The starting design was a nanobody of 122 residues, set against the copper chaperone CopZ from Bacteroidota. Residues are numbered sequentially along each chain, not by an antibody scheme.

Target sequence, possibly one domain of the protein: MKTKQYKTNINCLGCVEKVTPILNPLVGENNWEVNIRDKNKILTVTNENLNEPTLIEQIKKAGFNIETIK

Starting nanobody: QVQLQESGGGLVQPGGSLTLSCAASGYTSSIYAMGWFRQAPGKENEGVAAILTYYGRATYADSVKGRFTISRDNAKDTVYLRMNSLKPEDTAIYYCASSSRVGGINGSYDYWGQGTQVTVSS

In silico complex, binder last:
């Protein structure tokens, strides 16, 4: 089980609902959360087989910024 | 800052039903998700169900899908867990929890209630 975190600009509840149909198929509906109150809007993902390039690409296509945390 | 109060636990026969309630008070505007968790003796805490307070989207553990329903009263900061077709393995202390993050049952939860006992026994 791998946990990865990303800085994003997913900053509102409606924004989370927009990325939900992207996240659920890629990582599973229980395997992610967004802290919209954090200054970096951290997306946390827990998935053994995460296709990170696809995740990043599809989040950007939905209109959001996303970058890995070292 | 957030207080959670569970109620509705008790003793029930296998196949029976129970509805748990959880009332939130305090800084409830910070709550984006509420959930139900359970712990049986000698076992780890496990997530049962969670619901988003704004959009009402619910998620469930596989072990309870089709039997349990989480719901929320939009006019109040109260969530419910309707439990049907109860089995002895559902016996546990059930905890209500709240989160300022937007996620499901495996997310991070900030505040916890004191628990209510559910016992399923013949």
């Amino acid at each position: 089980m791998k946990t990865k975190q990303y800085k994003t600009n997913i900053n509102c509840l409606g924004c989370v609902e927009k990325v939900t149909p992207i996240l659920n198929p890629l990582v599973g509906e229980n395997n992610w959360e967004v802290n919209i109150r954090d200054k970096n809007k951290i997306l946390t993902v827990t998935n053994e087989n995460l296709n990170e390039p696809t995740l990043i690409e599809q989040i950007k296509k939905a209109g959001f910024n996303i970058e890995t945390i070292k | 800052q957030v207080q959670l109060q569970e109620s509705g636990g008790g003793l029930v026969q296998p196949g029976g039903s129970l509805t748990l309630s959880c009332a939130a008070s305090g800084y409830t505007s910070s709550i984006y998700a509420m959930g139900w968790f359970r712990q049986a003796p000698g076992k780890e805490n496990e997530g049962v169900a969670a619901i988003l307070t704004y959009y009402g989207r619910a998620t469930y553990a596989d072990s309870v899908k089709g039997r349990f329903t989480i719901s929320r009263d939009n006019a109040k900061d109260t969530v419910y867990l309707r439990m049907n077709s109860l089995k002895p393995e559902d016996t546990a202390i059930y905890y209500c929890a709240s989160s300022s993050r937007v996620g499901g049952i495996n997310g991070s939860y900030d505040y916890w209630g004191q628990g209510t006992q559910v016992t399923v026994s013949s």

The binder straddled a helix, a strand and nearby loops of the target. From CDR1, Tyr32 lay against the target's Leu13, Ile36 and Arg37. CDR2 covered the helix, with Tyr54 and Tyr55 on Leu13 and Arg57 in a salt bridge with Glu17. The binder's Thr59 and Lys65 reached the target loop carrying Glu29 and Asn30.

CDR3 followed the strand, where Arg101 formed a salt bridge with the target's Glu33, and Val102 paired its backbone with Val34 while resting on Val16. Further along, the binder's Ile105 and Asn106 met Asn30, and Ser108 hydrogen-bonded to Glu33.

All structures and outcomes here were computed, and none was measured in a laboratory. Each candidate was built from, and compared with, the best design so far, called the baseline.

Were the binder to take on I105L, the predicted result was a large loss of binding. In CDR3, Ile105 had rested on the target's Asn30 and hydrogen-bonded to it through its backbone. The leucine variant could not be placed reliably on the target. Leucine only moves a branch along the side chain, and the contacts did not explain so large an effect.

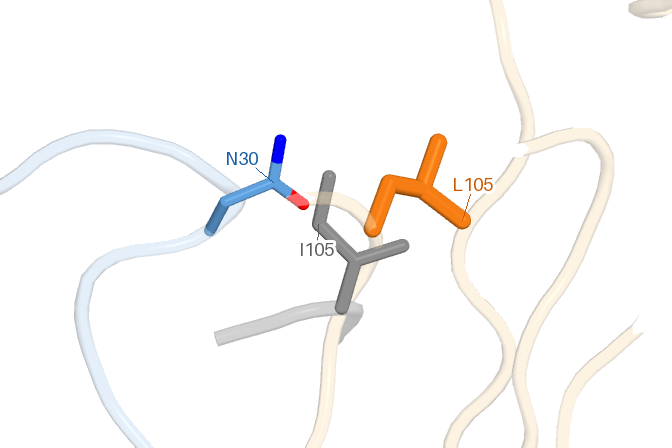
I105L is shown beside the target's Asn30, with the old side chain gray, the new one orange and target residues blue. The close-ups each come from a single predicted structure, whose polar contacts are dashed; the text follows the consensus of the predictions, so the two can differ.

In silico, the affinity of the Y55N variant improved greatly over the baseline. Tyr55 in CDR2 had lain across the target's Leu13, Gly14 and Glu17. Asn55 instead hydrogen-bonded to Glu17, and the neighbouring Tyr54 gained both packing and a hydrogen bond with that glutamate. A small polar side chain probably suited the carboxylate and left room for the remaining ring to settle. Y55N entered the baseline.

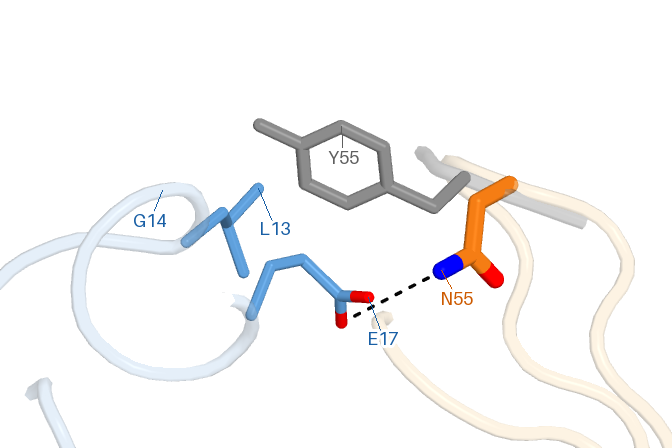
Y55N is shown with the target's Leu13, Gly14 and Glu17.

For Y32L, the prediction was that binding would be essentially unaffected. Leucine at this CDR1 position touched the target's Leu13, Ile36 and Arg37, just as tyrosine had, and the backbone of the binder's Ser30 gained a hydrogen bond to Arg37. The patch apparently accepted hydrophobic bulk with or without a ring. The baseline kept Tyr32.

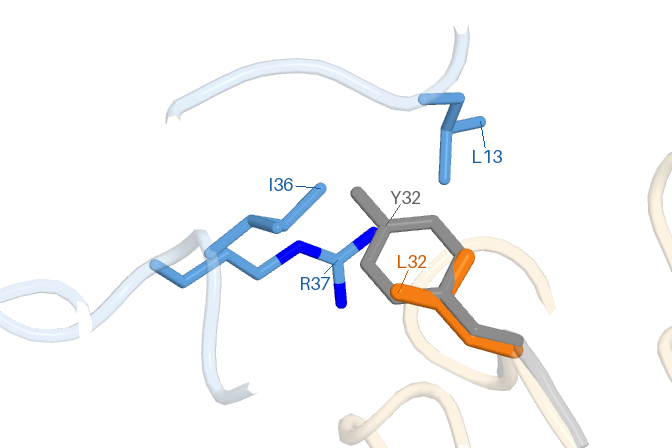
Y32L is shown with the target's Leu13, Ile36 and Arg37.

With I105L made again, now alongside Asn55, predicted affinity stayed at the baseline level. Leu105 kept the packing and backbone hydrogen bond with the target's Asn30. The binder's Gly104 gained a backbone pairing with the target's Trp32, and Asn106 traded its earlier hydrogen bond to Asn30 for one between the backbones. The edit was not kept, but it showed that an effect can depend on the rest of the design. Perhaps the revised CDR2 steadied the pose.

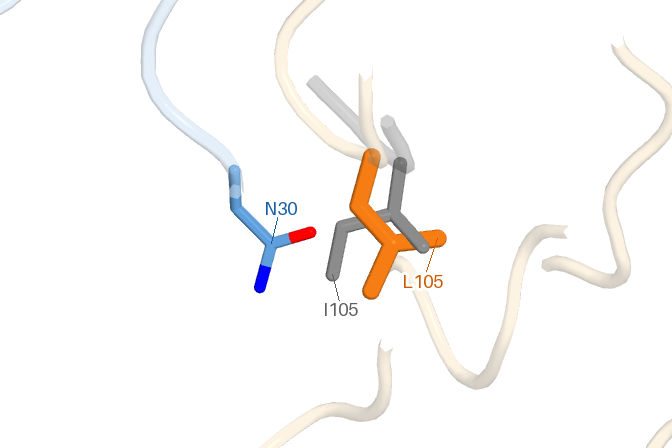
I105L is shown with the target's Asn30.

S29D was evaluated next, and its computed effect on binding was neutral. Ser29 in CDR1 had no lasting contact with the target, and aspartate only grazed the target's Arg37. The charges were complementary but probably met too loosely to matter, and the serine stayed.

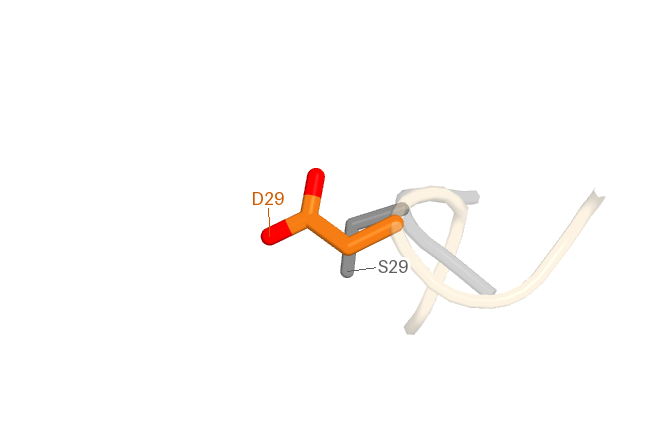
S29D is shown with no target residue near enough to be drawn.

The R57S candidate was predicted to bind more loosely than the baseline. Serine in CDR2 lost the arginine's salt bridge with the target's Glu17 and made no stable contact in its place. The binder's Tyr54 and Asn55 also lost their hydrogen bonds to Glu17, which suggested that the long, charged arginine organized the whole group around the carboxylate.

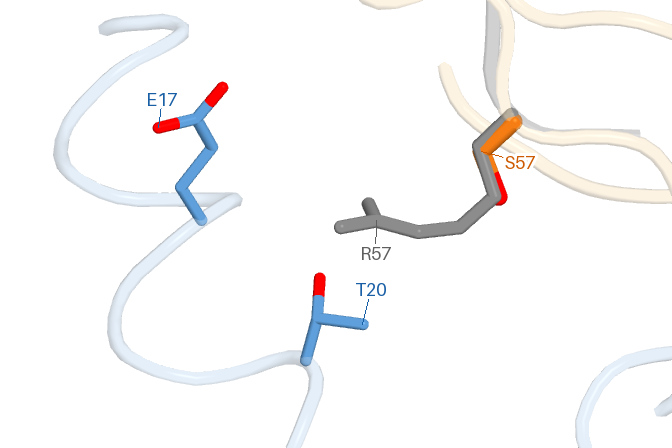
R57S is shown with the target's Glu17 and Thr20.

Making the Y54T edit would, by prediction, cost a great deal of binding. Tyr54 in CDR2 had packed against the target's Leu13 and Glu17 while hydrogen-bonding to the latter. With threonine, no dependable arrangement of the complex emerged. Threonine retains a hydroxyl, but presumably lacked the reach and surface to serve both helix residues.

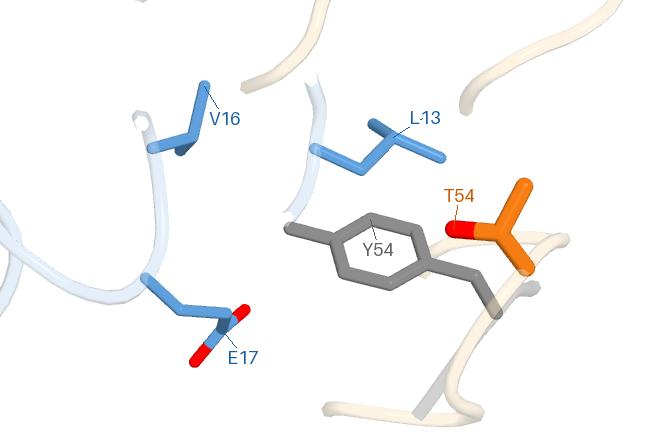
Y54T is shown with the target's Leu13, Val16 and Glu17.

The modelled affinity of the G107K variant declined relative to the baseline. Gly107 in CDR3 had only brushed the target's Glu33. Lysine lay against it without forming a salt bridge, and the binder's Asn106 gained a backbone pairing with the target's Asn30. These added contacts did not explain the decline, though the loop may have needed the conformational freedom of glycine.

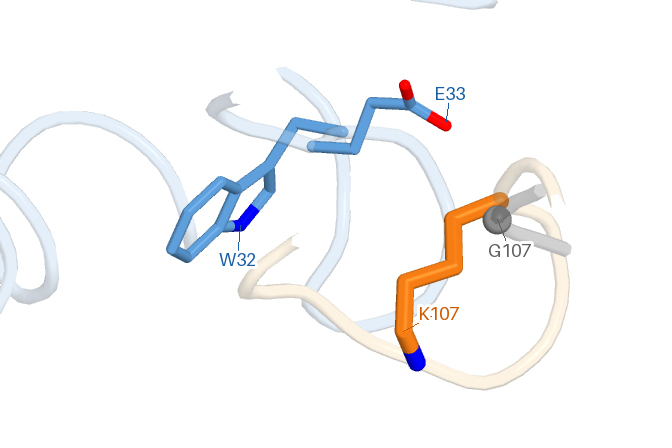
G107K is shown with the target's Trp32 and Glu33.

For I105L/S108N, the forecast was much poorer binding. These CDR3 positions had contacted the target's Asn30 and Glu33, respectively, with Ser108 hydrogen-bonding through both backbone and side chain. The double variant had no trustworthy pose. Since I105L alone had been tolerated on this baseline, suspicion fell on S108N or on the combination. An amide may have fitted poorly where the small hydroxyl met the glutamate.

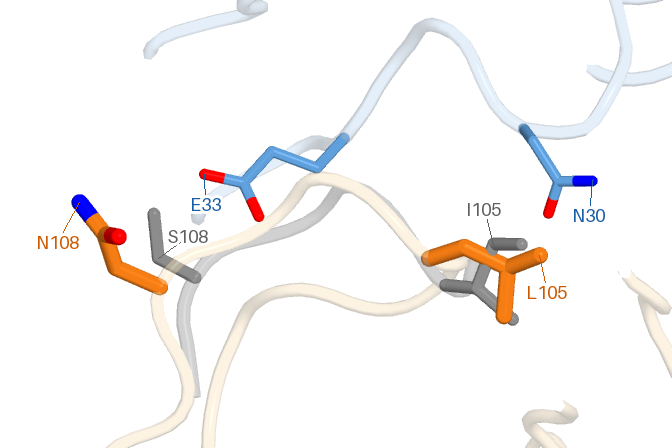
I105L/S108N is shown laid onto the earlier design's pose, with the target's Asn30 and Glu33.

S100N retained the predicted affinity of the baseline. Ser100 in CDR3 had made only glancing contact with the target's Arg37, and asparagine made similarly faint contact with Asn35 and Arg37. One neutral polar group had replaced another without forming a firm interaction, and the edit was set aside.

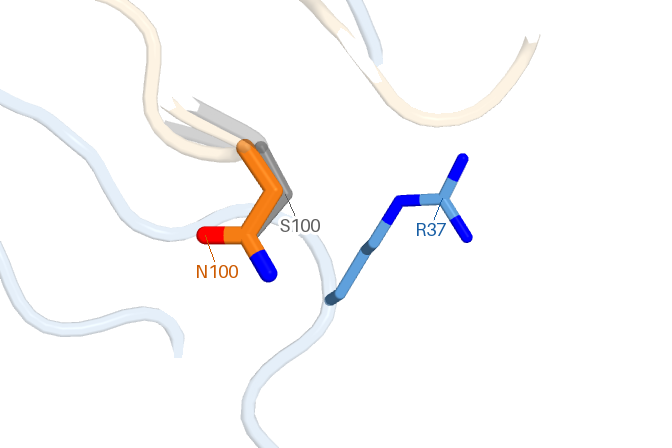
S100N is shown with the target's Arg37.

The CDR3 pair S100D/N106R was also judged neutral for predicted binding. Asp100 came to rest on the target's Arg37, though without a salt bridge. Arg106 still packed against the target's Asn30 and lost the hydrogen bond to its backbone, while reaching Met1 and hydrogen-bonding to Asn31. Each edit may have done little, or their effects may have cancelled. Neither was carried into the baseline.

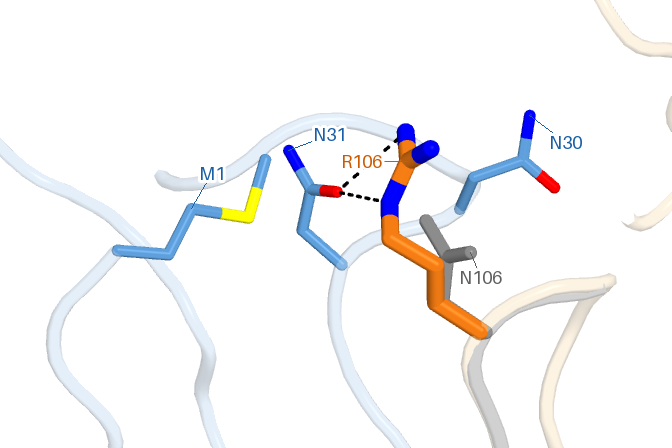
N106R is shown with the target's Met1, Asn30 and Asn31.

R101Y was expected to bind far more loosely than the baseline. Tyrosine at this CDR3 position still lay on the target's Glu33 and Asn35, but the arginine's salt bridge with Glu33 was gone. The binder's Tyr60 and Asn106 also lost hydrogen bonds to the target's Asn30. A neutral ring seemed a poor substitute for a flexible cation beside this acidic residue.

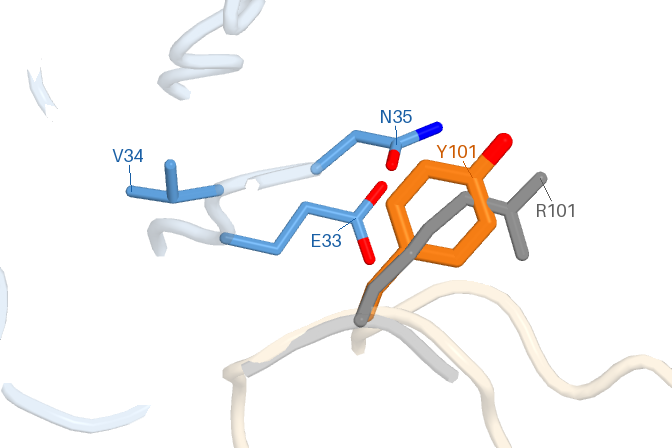
R101Y is shown with the target's Glu33, Val34 and Asn35.

Were the binder to carry R101K instead, the prediction was no appreciable change in binding. Lysine packed against the target's Glu33 and Asn35 and, like tyrosine, formed no salt bridge. That particular bond therefore seemed dispensable, and what mattered was more likely a long, positively charged side chain near the glutamate. The baseline kept Arg101.

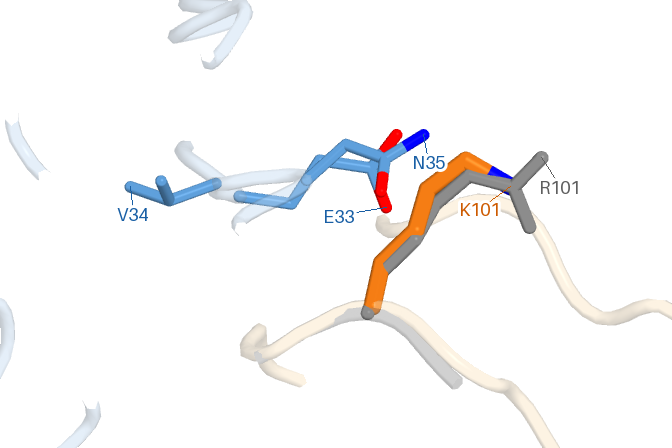
R101K is shown with the target's Glu33, Val34 and Asn35.

In silico, the affinity of Y54E/S108L fell far below the baseline, and the complex could not be modelled with confidence. Y54E put a negative charge where the CDR2 tyrosine had met the target's Leu13 and Glu17, inviting repulsion. S108L removed the CDR3 hydroxyl that had bonded to the target's Glu33. Either could have been harmful, and their shares could not be separated.

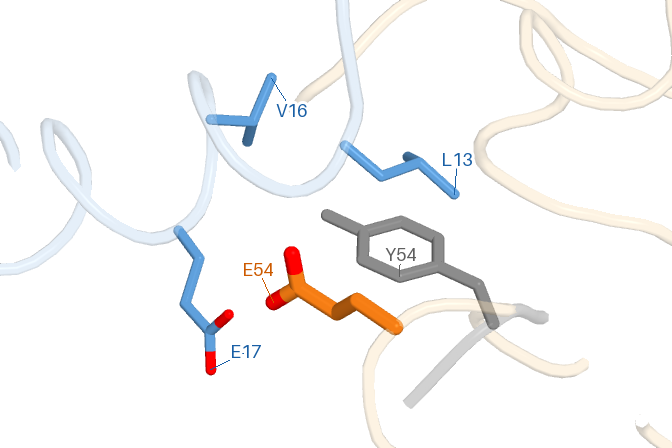
Y54E is shown with the target's Leu13, Val16 and Glu17.

For Y32K/R57A, the computed verdict was much poorer binding, again without a reliable pose. Y32K placed a positive charge in CDR1, where tyrosine had covered the target's hydrophobic Leu13 and Ile36 and its positive Arg37. R57A removed the CDR2 side chain that had formed a salt bridge with Glu17. Both were plausible liabilities, the latter in keeping with R57S, but neither was tested alone.

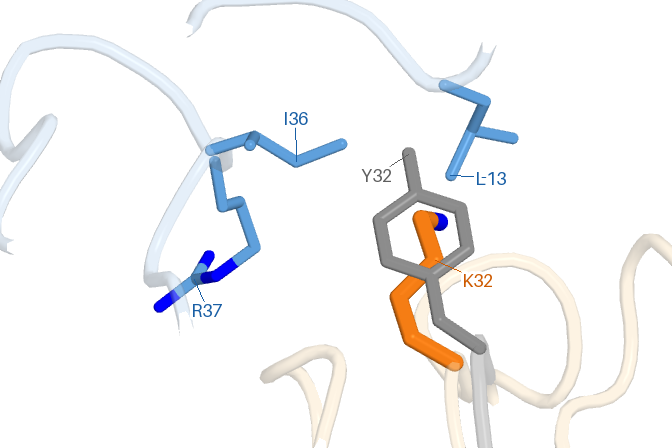
Y32K is shown with the target's Leu13, Ile36 and Arg37.

With R101Q, predicted affinity was greatly diminished against the baseline. Glutamine packed along the target's Glu33, Val34 and Asn35, so contact with the strand survived, but the salt bridge did not. Set beside the tolerated lysine, this neutral polar side chain strengthened the inference that position 101 needed positive charge.

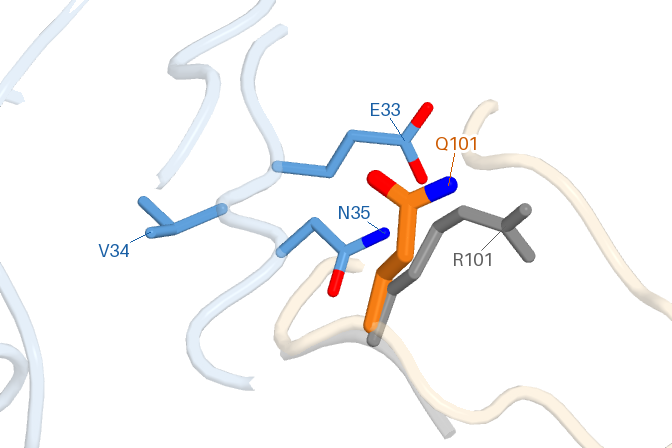
R101Q is shown with the target's Glu33, Val34 and Asn35.

A33R/S100D was evaluated, and its predicted effect on binding was favorable. The binder's Ala33 in CDR1 had made no lasting contact, whereas Arg33 formed a salt bridge with the target's Glu33, and Arg101 gave up its own. Asp100 in CDR3 now both packed against the target's Arg37 and formed a salt bridge with it. The binder's Gly104 and Asn106 also gained backbone pairings with the target's Trp32 and Asn30.

Matching both target charges was a plausible source of the gain. S100D had brought no improvement when paired with N106R, but neither of the present edits was tried alone, so the credit belonged to the pair. Both entered the baseline.

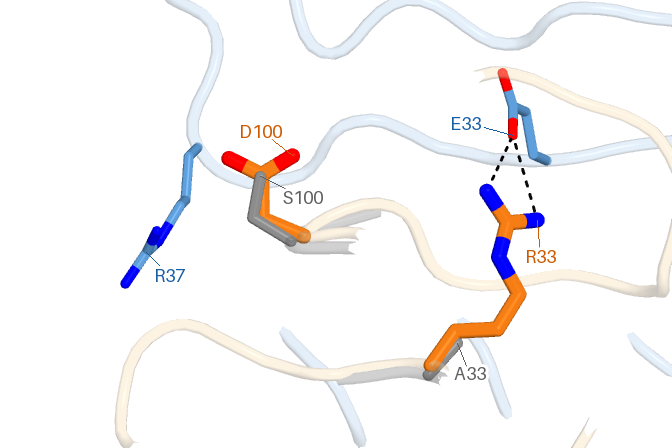
A33R/S100D is shown with the target's Glu33 and Arg37.

R101I was predicted to bind more loosely than this new baseline. Isoleucine touched the target's Glu33, Val34 and Asn35, exactly the residues that arginine did, so the contacts alone did not explain the loss. Arg101 no longer had a salt bridge to lose, yet its charge probably still helped near the acidic strand, as the other variants at this position had suggested.

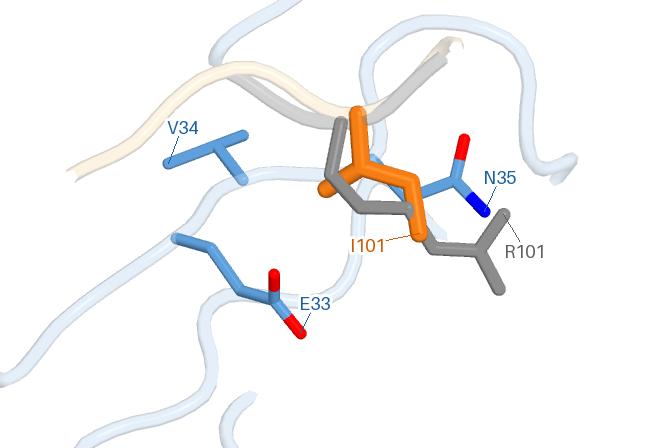
R101I is shown with the target's Glu33, Val34 and Asn35.

The best design overall carried A33R/Y55N/S100D. It had a confidently modelled interface and was predicted to bind far better than the starting nanobody.

Final sequence: QVQLQESGGGLVQPGGSLTLSCAASGYTSSIYRMGWFRQAPGKENEGVAAILTYNGRATYADSVKGRFTISRDNAKDTVYLRMNSLKPEDTAIYYCASSDRVGGINGSYDYWGQGTQVTVSS

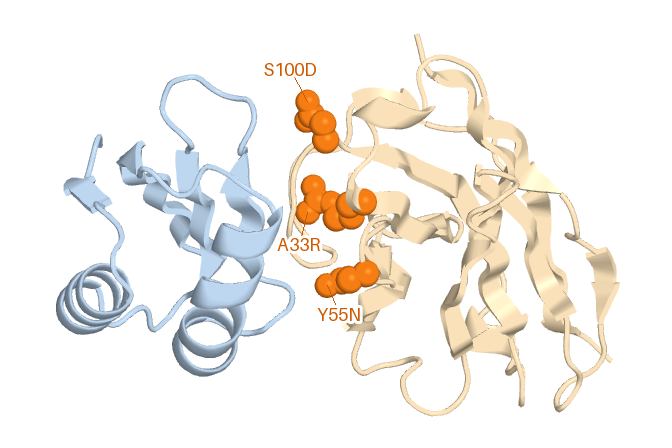
The whole final complex is shown with the target pale blue, the binder pale orange and the side chains that differ from the start as orange spheres.

Against the target's helix, the predictions favored a binder that surrounded Glu17 with tyrosine at position 54, a small polar asparagine at 55 and arginine at 57. Shortening the side chain at 54 or 57 was unfavorable. The patch formed by the target's Leu13, Ile36 and Arg37 accepted either tyrosine or leucine at binder position 32.

Along the strand, they favored complementary charges: the binder's Arg33 facing the target's Glu33, together with Asp100 facing Arg37, and a long cation, arginine or lysine, at binder position 101. The binder's Val102, Gly104 and Asn106 supplied backbone pairing with the target's Val34, Trp32 and Asn30, while Thr59 and Lys65 met the Glu29 loop, although the value of these contacts was not tested separately.

The predictions argued against neutral replacements at binder position 101 and against lysine in place of Gly107. Edits at 108, glutamate at 54 and lysine at 32 also warranted caution, though each appeared only in an unfavorable pair. Isoleucine was the safer choice at 105, where leucine was tolerated only once Asn55 was in place.